Side-chain substitutions in a nanobody directed at a Clostridium protein

The target was a nucleotidyltransferase substrate binding protein from Clostridium. The site was a largely helical surface on which acidic and basic side chains lay among exposed hydrophobic ones.

The target had the sequence: MGKRLGEKVSDFVKALARLDEALKKDITDDIIIDGIIQRFEFTFEQSWKVMKSYLEEQGIIDEEISPRSTIKIAYKHKIIVDGEIWIEMMLDRNRTSHMHDETIGRNIVERIRKSYIAEFNNLKAFLQTY

The starting binder, a nanobody of 121 residues, had the sequence: EVQLVESGGGLVQAGGFLRLSCELRGSTFSTYAMAWFRQAPGKEREFVAGMTEGAEYAEFVKGRFTISRDNAKSTVYLQMSSLKPEDTAIYFCARLSLLDDDPPPSAVLYWGRGTQVTVSS

All structures and effects described here came from computational prediction, and none was measured. Residues were numbered sequentially along each chain, without an antibody numbering scheme. The nanobody met the target through its CDR1 and CDR3 loops, and each variant was made from, and compared with, the best design so far, termed the template.

The first variant carried lysine in place of Ser30, a CDR1 residue that hydrogen-bonded to the target's Glu88 through both backbone and side chain. With this substitution, predicted binding suffered severely. No reliable pose emerged, but the result suggested that a long, flexible amine could not replace a short hydroxyl, even beside an acid.

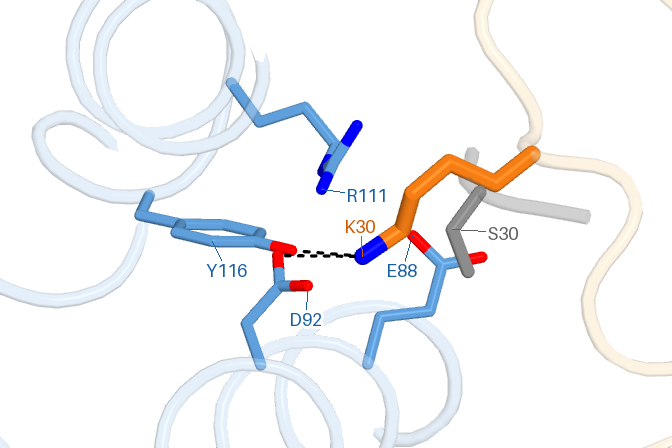
Lysine in place of Ser30 near target Glu88, Asp92 and Arg111, with the old side chain gray, the new one orange and target residues blue. Only one of the repeated predictions is pictured each time, with dashes for its possible hydrogen bonds; the text counts only contacts that most of the models share.

Tryptophan was then tried in place of Leu98 in CDR3. The leucine lay against target Ile87 and Glu88, while its backbone bonded to target Arg68 and Glu84. The model indicated a greatly weakened interface and could not place the binder with confidence. The indole was probably too bulky for a position held so close by its backbone.

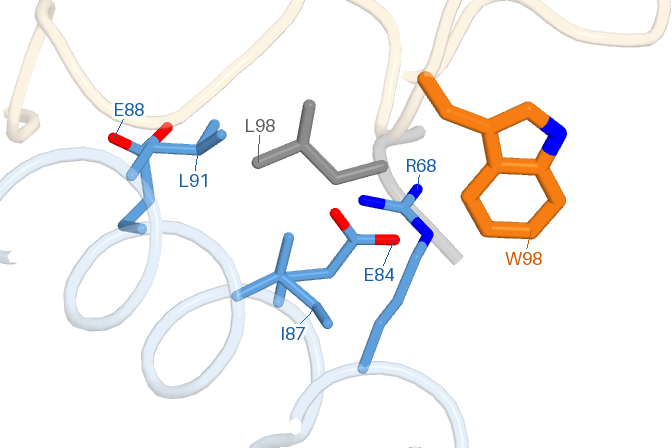
Tryptophan in place of Leu98, overlaid on the template pose, with target Arg68, Glu84, Ile87 and Glu88.

Another CDR3 variant combined valine in place of Asp101, which formed salt bridges with target Arg68 and Lys72, and glutamine in place of Leu109, which rested on target Glu84. The pair registered as a predicted regression from the template. Its pose was uncertain, and the loss of either charge pairing or nonpolar packing could have been responsible.

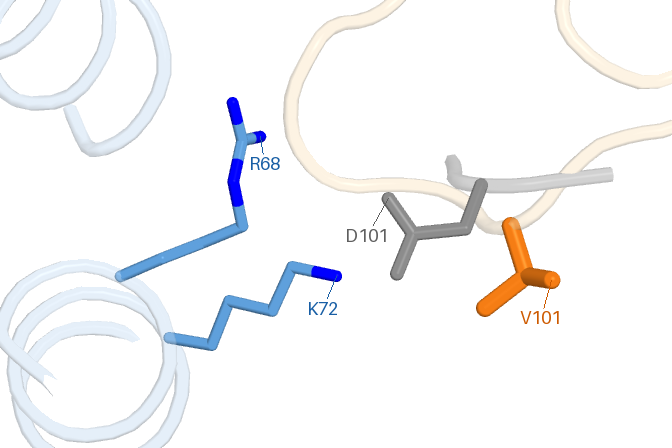
Valine in place of Asp101, with target Arg68 and Lys72.

Threonine in place of Ser30 was paired with lysine in place of the binder's Arg95 in CDR3. Both original residues engaged target Glu88, by hydrogen bonds and a salt bridge respectively. Judged against the template, the pair conferred improved predicted binding, and this variant became the template. Both kinds of interaction survived, and Thr30 also packed against target Glu88 and Arg111. Its added methyl group may have helped, although the two substitutions were not separated.

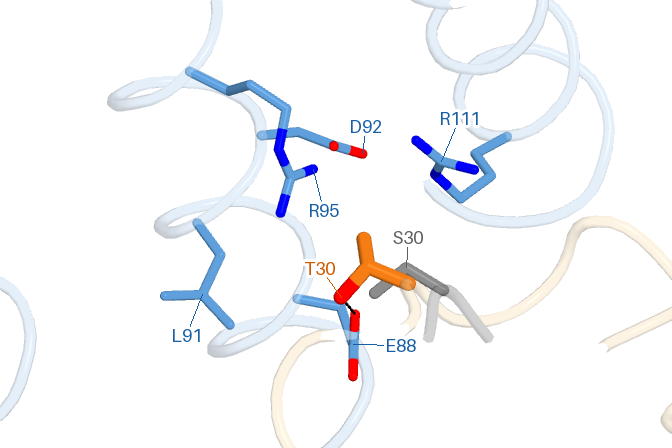
Threonine in place of Ser30, with target Glu88, Leu91 and Arg111.

Lysine in place of Thr30, the new partner of target Glu88 and Arg111, was next combined with tyrosine in place of Ser97, a CDR3 residue hydrogen-bonded to target Glu84. For this binder, the modelled association was strongly disfavored relative to the template, and no dependable pose was found. Lysine at position 30 had already fared badly alone, so the tyrosine's share remained unknown.

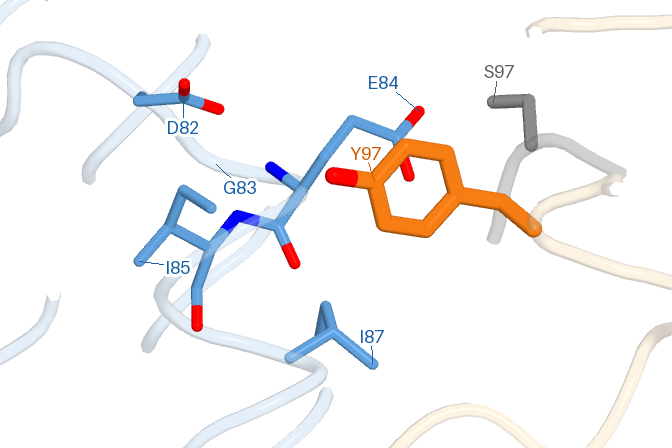
Tyrosine in place of Ser97, overlaid on the template pose, with target Asp82, Glu84 and Ile85.

Tyrosine in place of Thr28 in CDR1 came with valine in place of Asp100 in CDR3. The threonine only grazed target Ile85, Arg111 and Ser115, and the aspartate had no lasting contact. Predicted binding was essentially unaffected, and the template was kept. Tyr28 lay against target Lys114 and Ser115 while Val100 stayed unengaged, suggesting that extra contact at this edge counted for little.

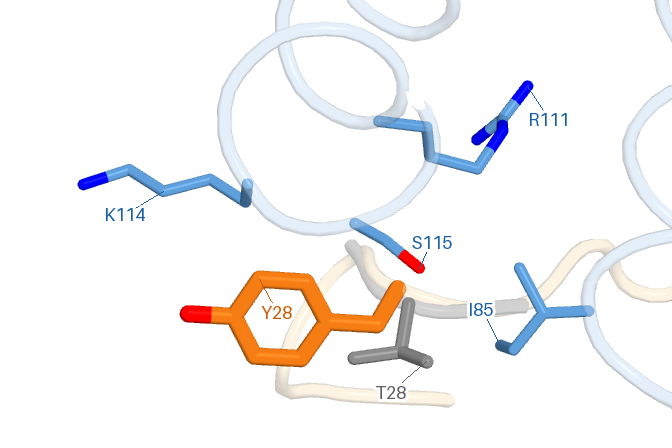
Tyrosine in place of Thr28, with target Ile85, Arg111, Lys114 and Ser115.

The next variant had leucine in place of Lys95, which paired with target Glu88, and arginine in place of Ser97, which bonded to target Glu84. According to the model, these changes weakened the interface greatly, leaving no trustworthy pose. Leucine could not form the salt bridge, and arginine, although complementary in charge, may have been too long for the serine's space.

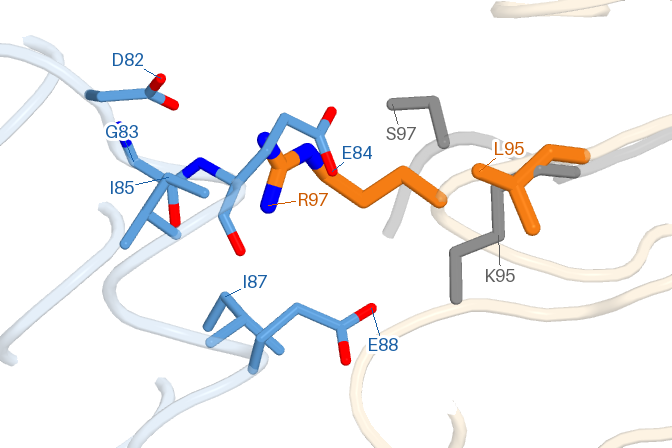
Leucine in place of Lys95 and arginine in place of Ser97, overlaid on the template pose, with target Glu84 and Glu88.

Methionine was put in place of Phe29, which touched target Ile85 and Glu88 from CDR1, and phenylalanine in place of Leu99, which touched target Tyr75, Gly83 and Glu84 from CDR3. The computed result was a large step back from the template, with the binder's position unresolved. Both replacements were hydrophobic, so shape probably mattered at one or both positions.

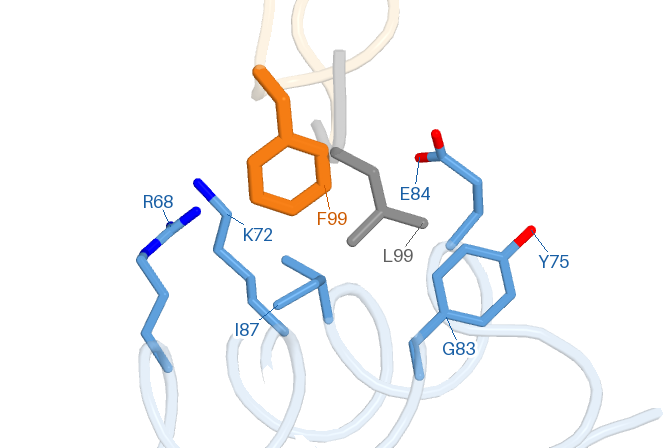
Phenylalanine in place of Leu99, overlaid on the template pose, with target Tyr75, Gly83 and Glu84.

Glycine was tested alone in place of Ser97, the hydrogen-bond partner of target Glu84. Compared with the template, it conferred greatly diminished predicted binding, and no convincing complex was obtained. Since glycine could not cause crowding, the likely cost was the missing hydroxyl, a more flexible loop, or both.

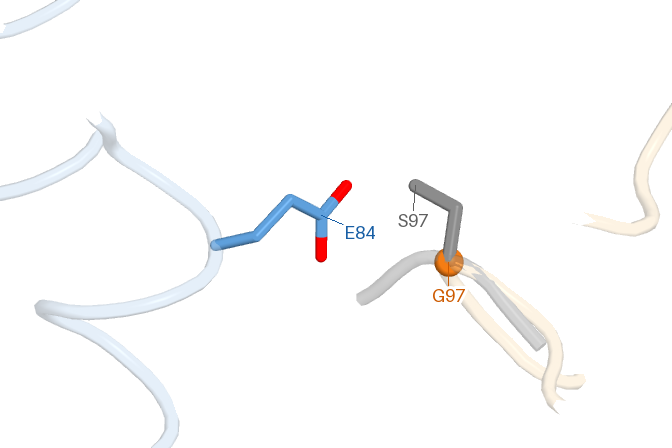
Glycine in place of Ser97, overlaid on the template pose, with target Glu84.

Glutamate in place of Phe29, which lay on target Ile85 and Glu88, was combined with tryptophan in place of Asp101, then salt-bridged to target Lys72. For the binder carrying both, association was predicted to be disfavored relative to the template. Glu29 sat against the like-charged target Glu88, and Trp101 found no stable partner. Repulsion and the lost salt bridge plausibly outweighed new hydrogen bonds from the binder's Tyr32 to target Asp92 and Arg95.

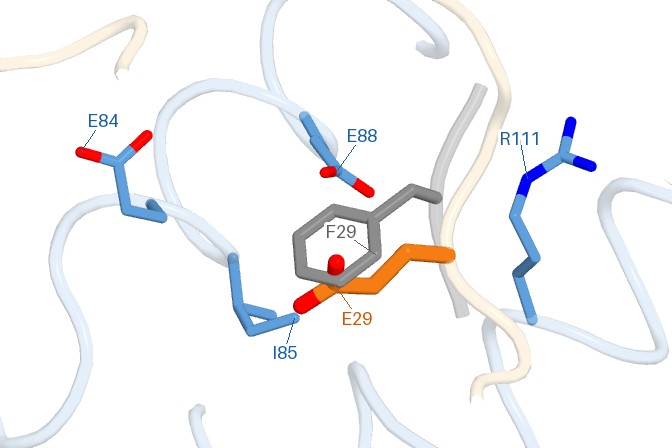
Glutamate in place of Phe29, with target Glu84, Ile85 and Glu88.

Within CDR1, threonine in place of Ser27 accompanied tryptophan in place of Phe29. The serine brushed target Glu110, Arg111 and Lys114, and the phenylalanine lay on target Ile85 and Glu88. With these substitutions predicted binding improved, and the variant became the template. In a shifted pose, Trp29 hydrogen-bonded to target Asp82 and packed against it and the nearby Glu84 and Ile85, whereas Thr27 made no persistent contact. The binder's Thr28 gained a hydrogen bond to target Ser115 and Leu99 reached target Lys72 and Ile87, while Lys95 lost its salt bridge. The indole, offering both a broad face and a hydrogen-bond donor, seemed the likelier contributor.

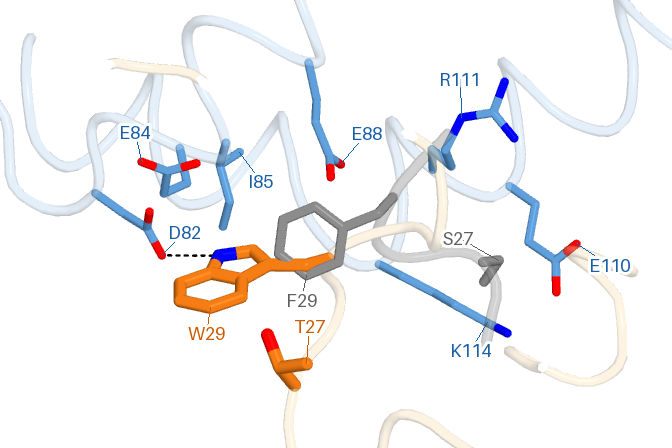
Tryptophan in place of Phe29 and threonine in place of Ser27, with target Asp82, Glu84, Ile85, Arg111 and Lys114.

Phenylalanine was then put back in place of Trp29, the partner of target Asp82, Glu84 and Ile85, with Thr27 retained. The model reported a weaker interface. Phe29 packed against target Glu84, Ile85 and Glu88 but could not bond to target Asp82. The binder's Lys95 regained its salt bridge, while Leu99 lost a backbone bond to target Glu84. This reversal isolated a benefit of the tryptophan itself.

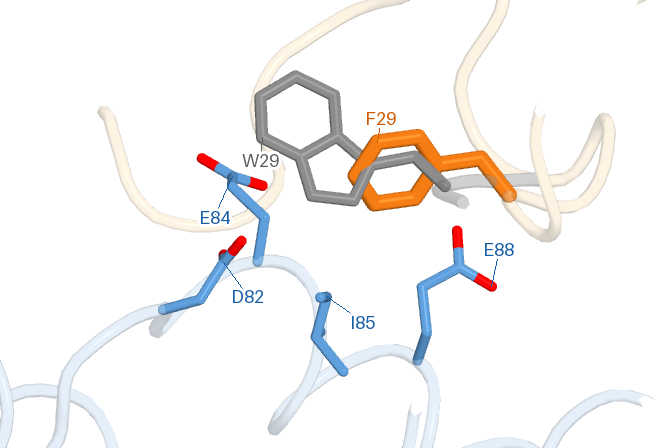
Phenylalanine in place of Trp29, with target Asp82, Glu84, Ile85 and Glu88.

Isoleucine in place of Thr28, which bonded to target Ser115, was joined by serine in place of Thr30, which bonded to and packed against target Glu88. This went down as a predicted regression from the template. The pose moved, Ile28 settled on target Glu88, and Ser30 kept the hydrogen bonds without the packing. Trp29 lost its bond to target Asp82, suggesting that one or both flanking threonines had helped to position it.

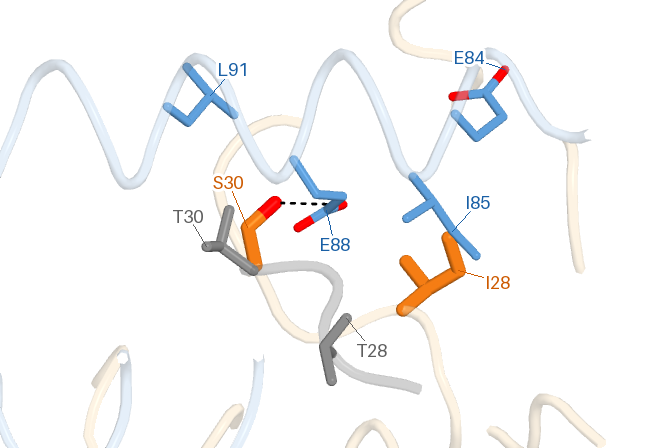
Isoleucine in place of Thr28 and serine in place of Thr30, with the template overlaid on the variant's pose beside target Ile85 and Glu88.

A further variant had lysine in place of Tyr32, a CDR1 residue resting on target Leu91, and serine in place of Leu99, whose side chain met target Lys72, Tyr75, Gly83 and Ile87. Set against the template, it conferred much poorer predicted binding and could not be placed reliably. Both changes put polar groups where packing had been, and either might have caused the loss.

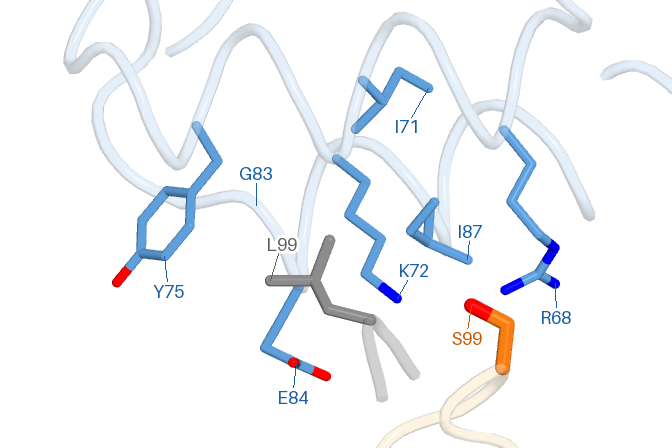
Serine in place of Leu99, overlaid on the template pose, with target Lys72, Tyr75, Gly83 and Ile87.

Histidine was tried in place of Trp29, beside target Asp82, Glu84 and Ile85. For this binder, the computed association was heavily disfavored relative to the template. His29 touched target Ile85 and Glu88 but made no bond to target Asp82. Although histidine can donate a hydrogen bond, its smaller ring apparently lacked the reach and surface of the indole.

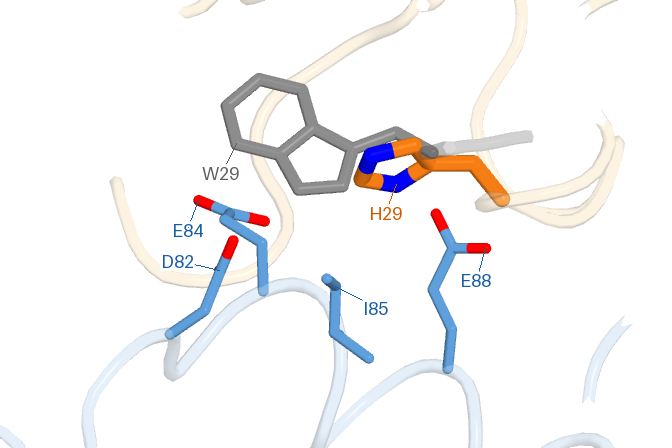
Histidine in place of Trp29, with target Asp82, Glu84, Ile85 and Glu88.

Aspartate in place of Tyr32, on target Leu91, was paired with methionine in place of Leu96, a CDR3 residue that only skimmed target Glu84. Here predicted binding suffered. Asp32 kept the leucine contact and formed a salt bridge with target Arg95, while Met96 had no consistent partner. However, Trp29 lost its hydrogen bond and much of its packing, and the binder's framework Arg69 approached the like-charged target Arg95. The new salt bridge seemingly did not repay these costs.

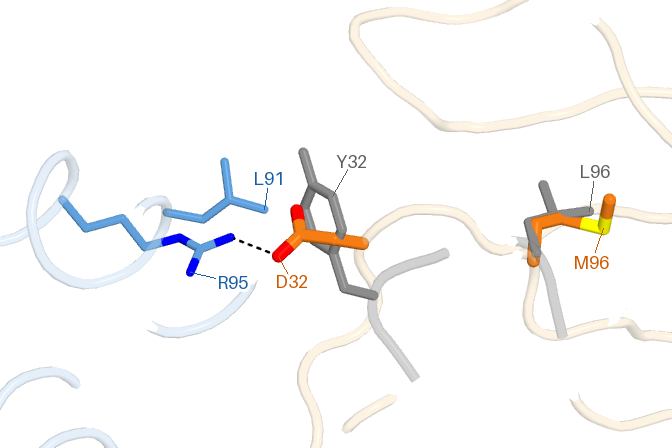
Aspartate in place of Tyr32 and methionine in place of Leu96, with target Leu91 and Arg95.

Isoleucine in place of Trp29 and leucine in place of Tyr32 exchanged the rings that met target Asp82, Glu84 and Ile85 on one side and target Leu91 on the other. The model found the interface far weaker. Ile29 made only glancing contact, Leu32 lay on target Glu88, and Thr30 no longer packed there. Branched aliphatic groups probably could not cover the same surface, though their separate effects were unknown.

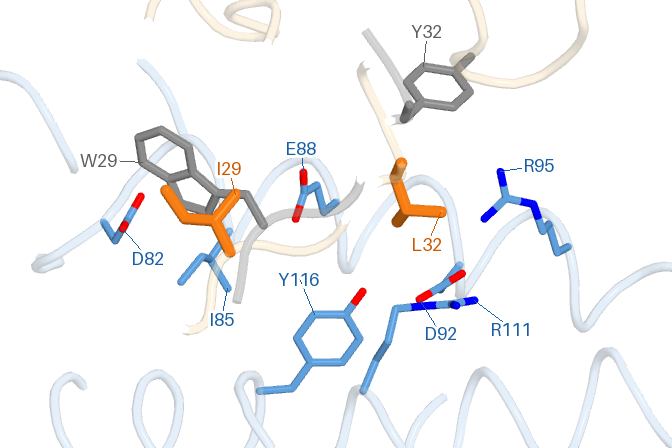
Isoleucine in place of Trp29 and leucine in place of Tyr32, with target Asp82, Ile85, Glu88 and Asp92.

Phenylalanine was introduced alone in place of Tyr32, which rested on target Leu91. The prediction was an improvement on the template, and the substitution was kept. Phe32 packed against target Glu88, Asp92, Arg95 and Arg111. Removing the hydroxyl may have let the ring settle among the aliphatic parts of these charged side chains. The binder's Arg69 again approached target Arg95, so that proximity did not by itself prevent a gain.

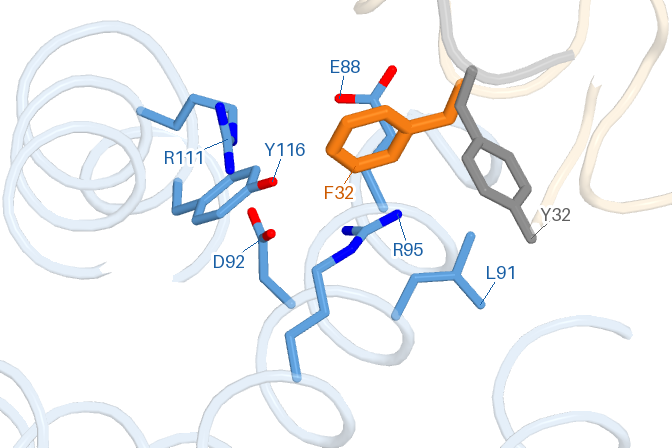
Phenylalanine in place of Tyr32, with target Glu88, Leu91, Asp92, Arg95 and Arg111.

This variant was the best overall and was predicted to bind far better than the starting nanobody, from which it differed by Thr27, Trp29, Thr30, Phe32 and Lys95.

Its sequence was: EVQLVESGGGLVQAGGFLRLSCELRGTTWTTFAMAWFRQAPGKEREFVAGMTEGAEYAEFVKGRFTISRDNAKSTVYLQMSSLKPEDTAIYFCAKLSLLDDDPPPSAVLYWGRGTQVTVSS

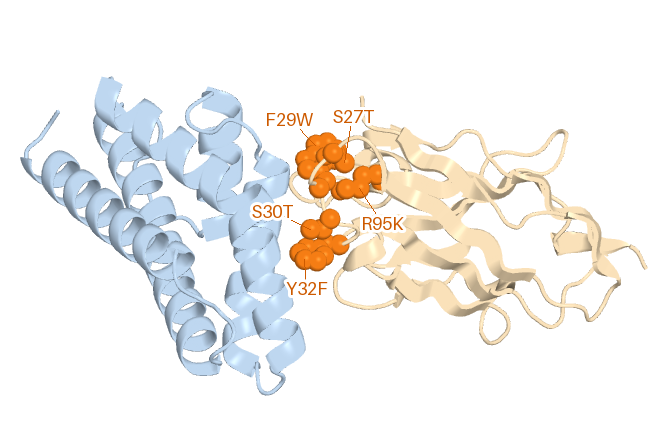
The final complex, with the target pale blue, the binder pale orange and side chains that differ from the start as orange spheres.

Taken together, the predictions favored a binder that held the target's Glu84 and Glu88 with short hydroxyl side chains and backbone hydrogen bonds, surrounded by well-fitted packing. In CDR1 this meant tryptophan at 29 to reach target Asp82, threonine at 30 against target Glu88, and phenylalanine at 32 on the adjoining helical surface. In CDR3 it meant serine at 97 for target Glu84 and leucines at 98 and 99 over target Tyr75, Ile87 and Leu91, with the binder's Leu109 also resting on target Glu84. The evidence was most direct at positions 29, 30, 32, 97 and 98, where single substitutions were tested. Salt bridges were a poorer guide, since those from binder positions 95 and 101 did not feature in the final interface. The predictions disfavored smaller side chains at 29, lysine at 30, glycine at 97 and tryptophan at 98, along with paired changes that enlarged residue 97 or replaced Leu99.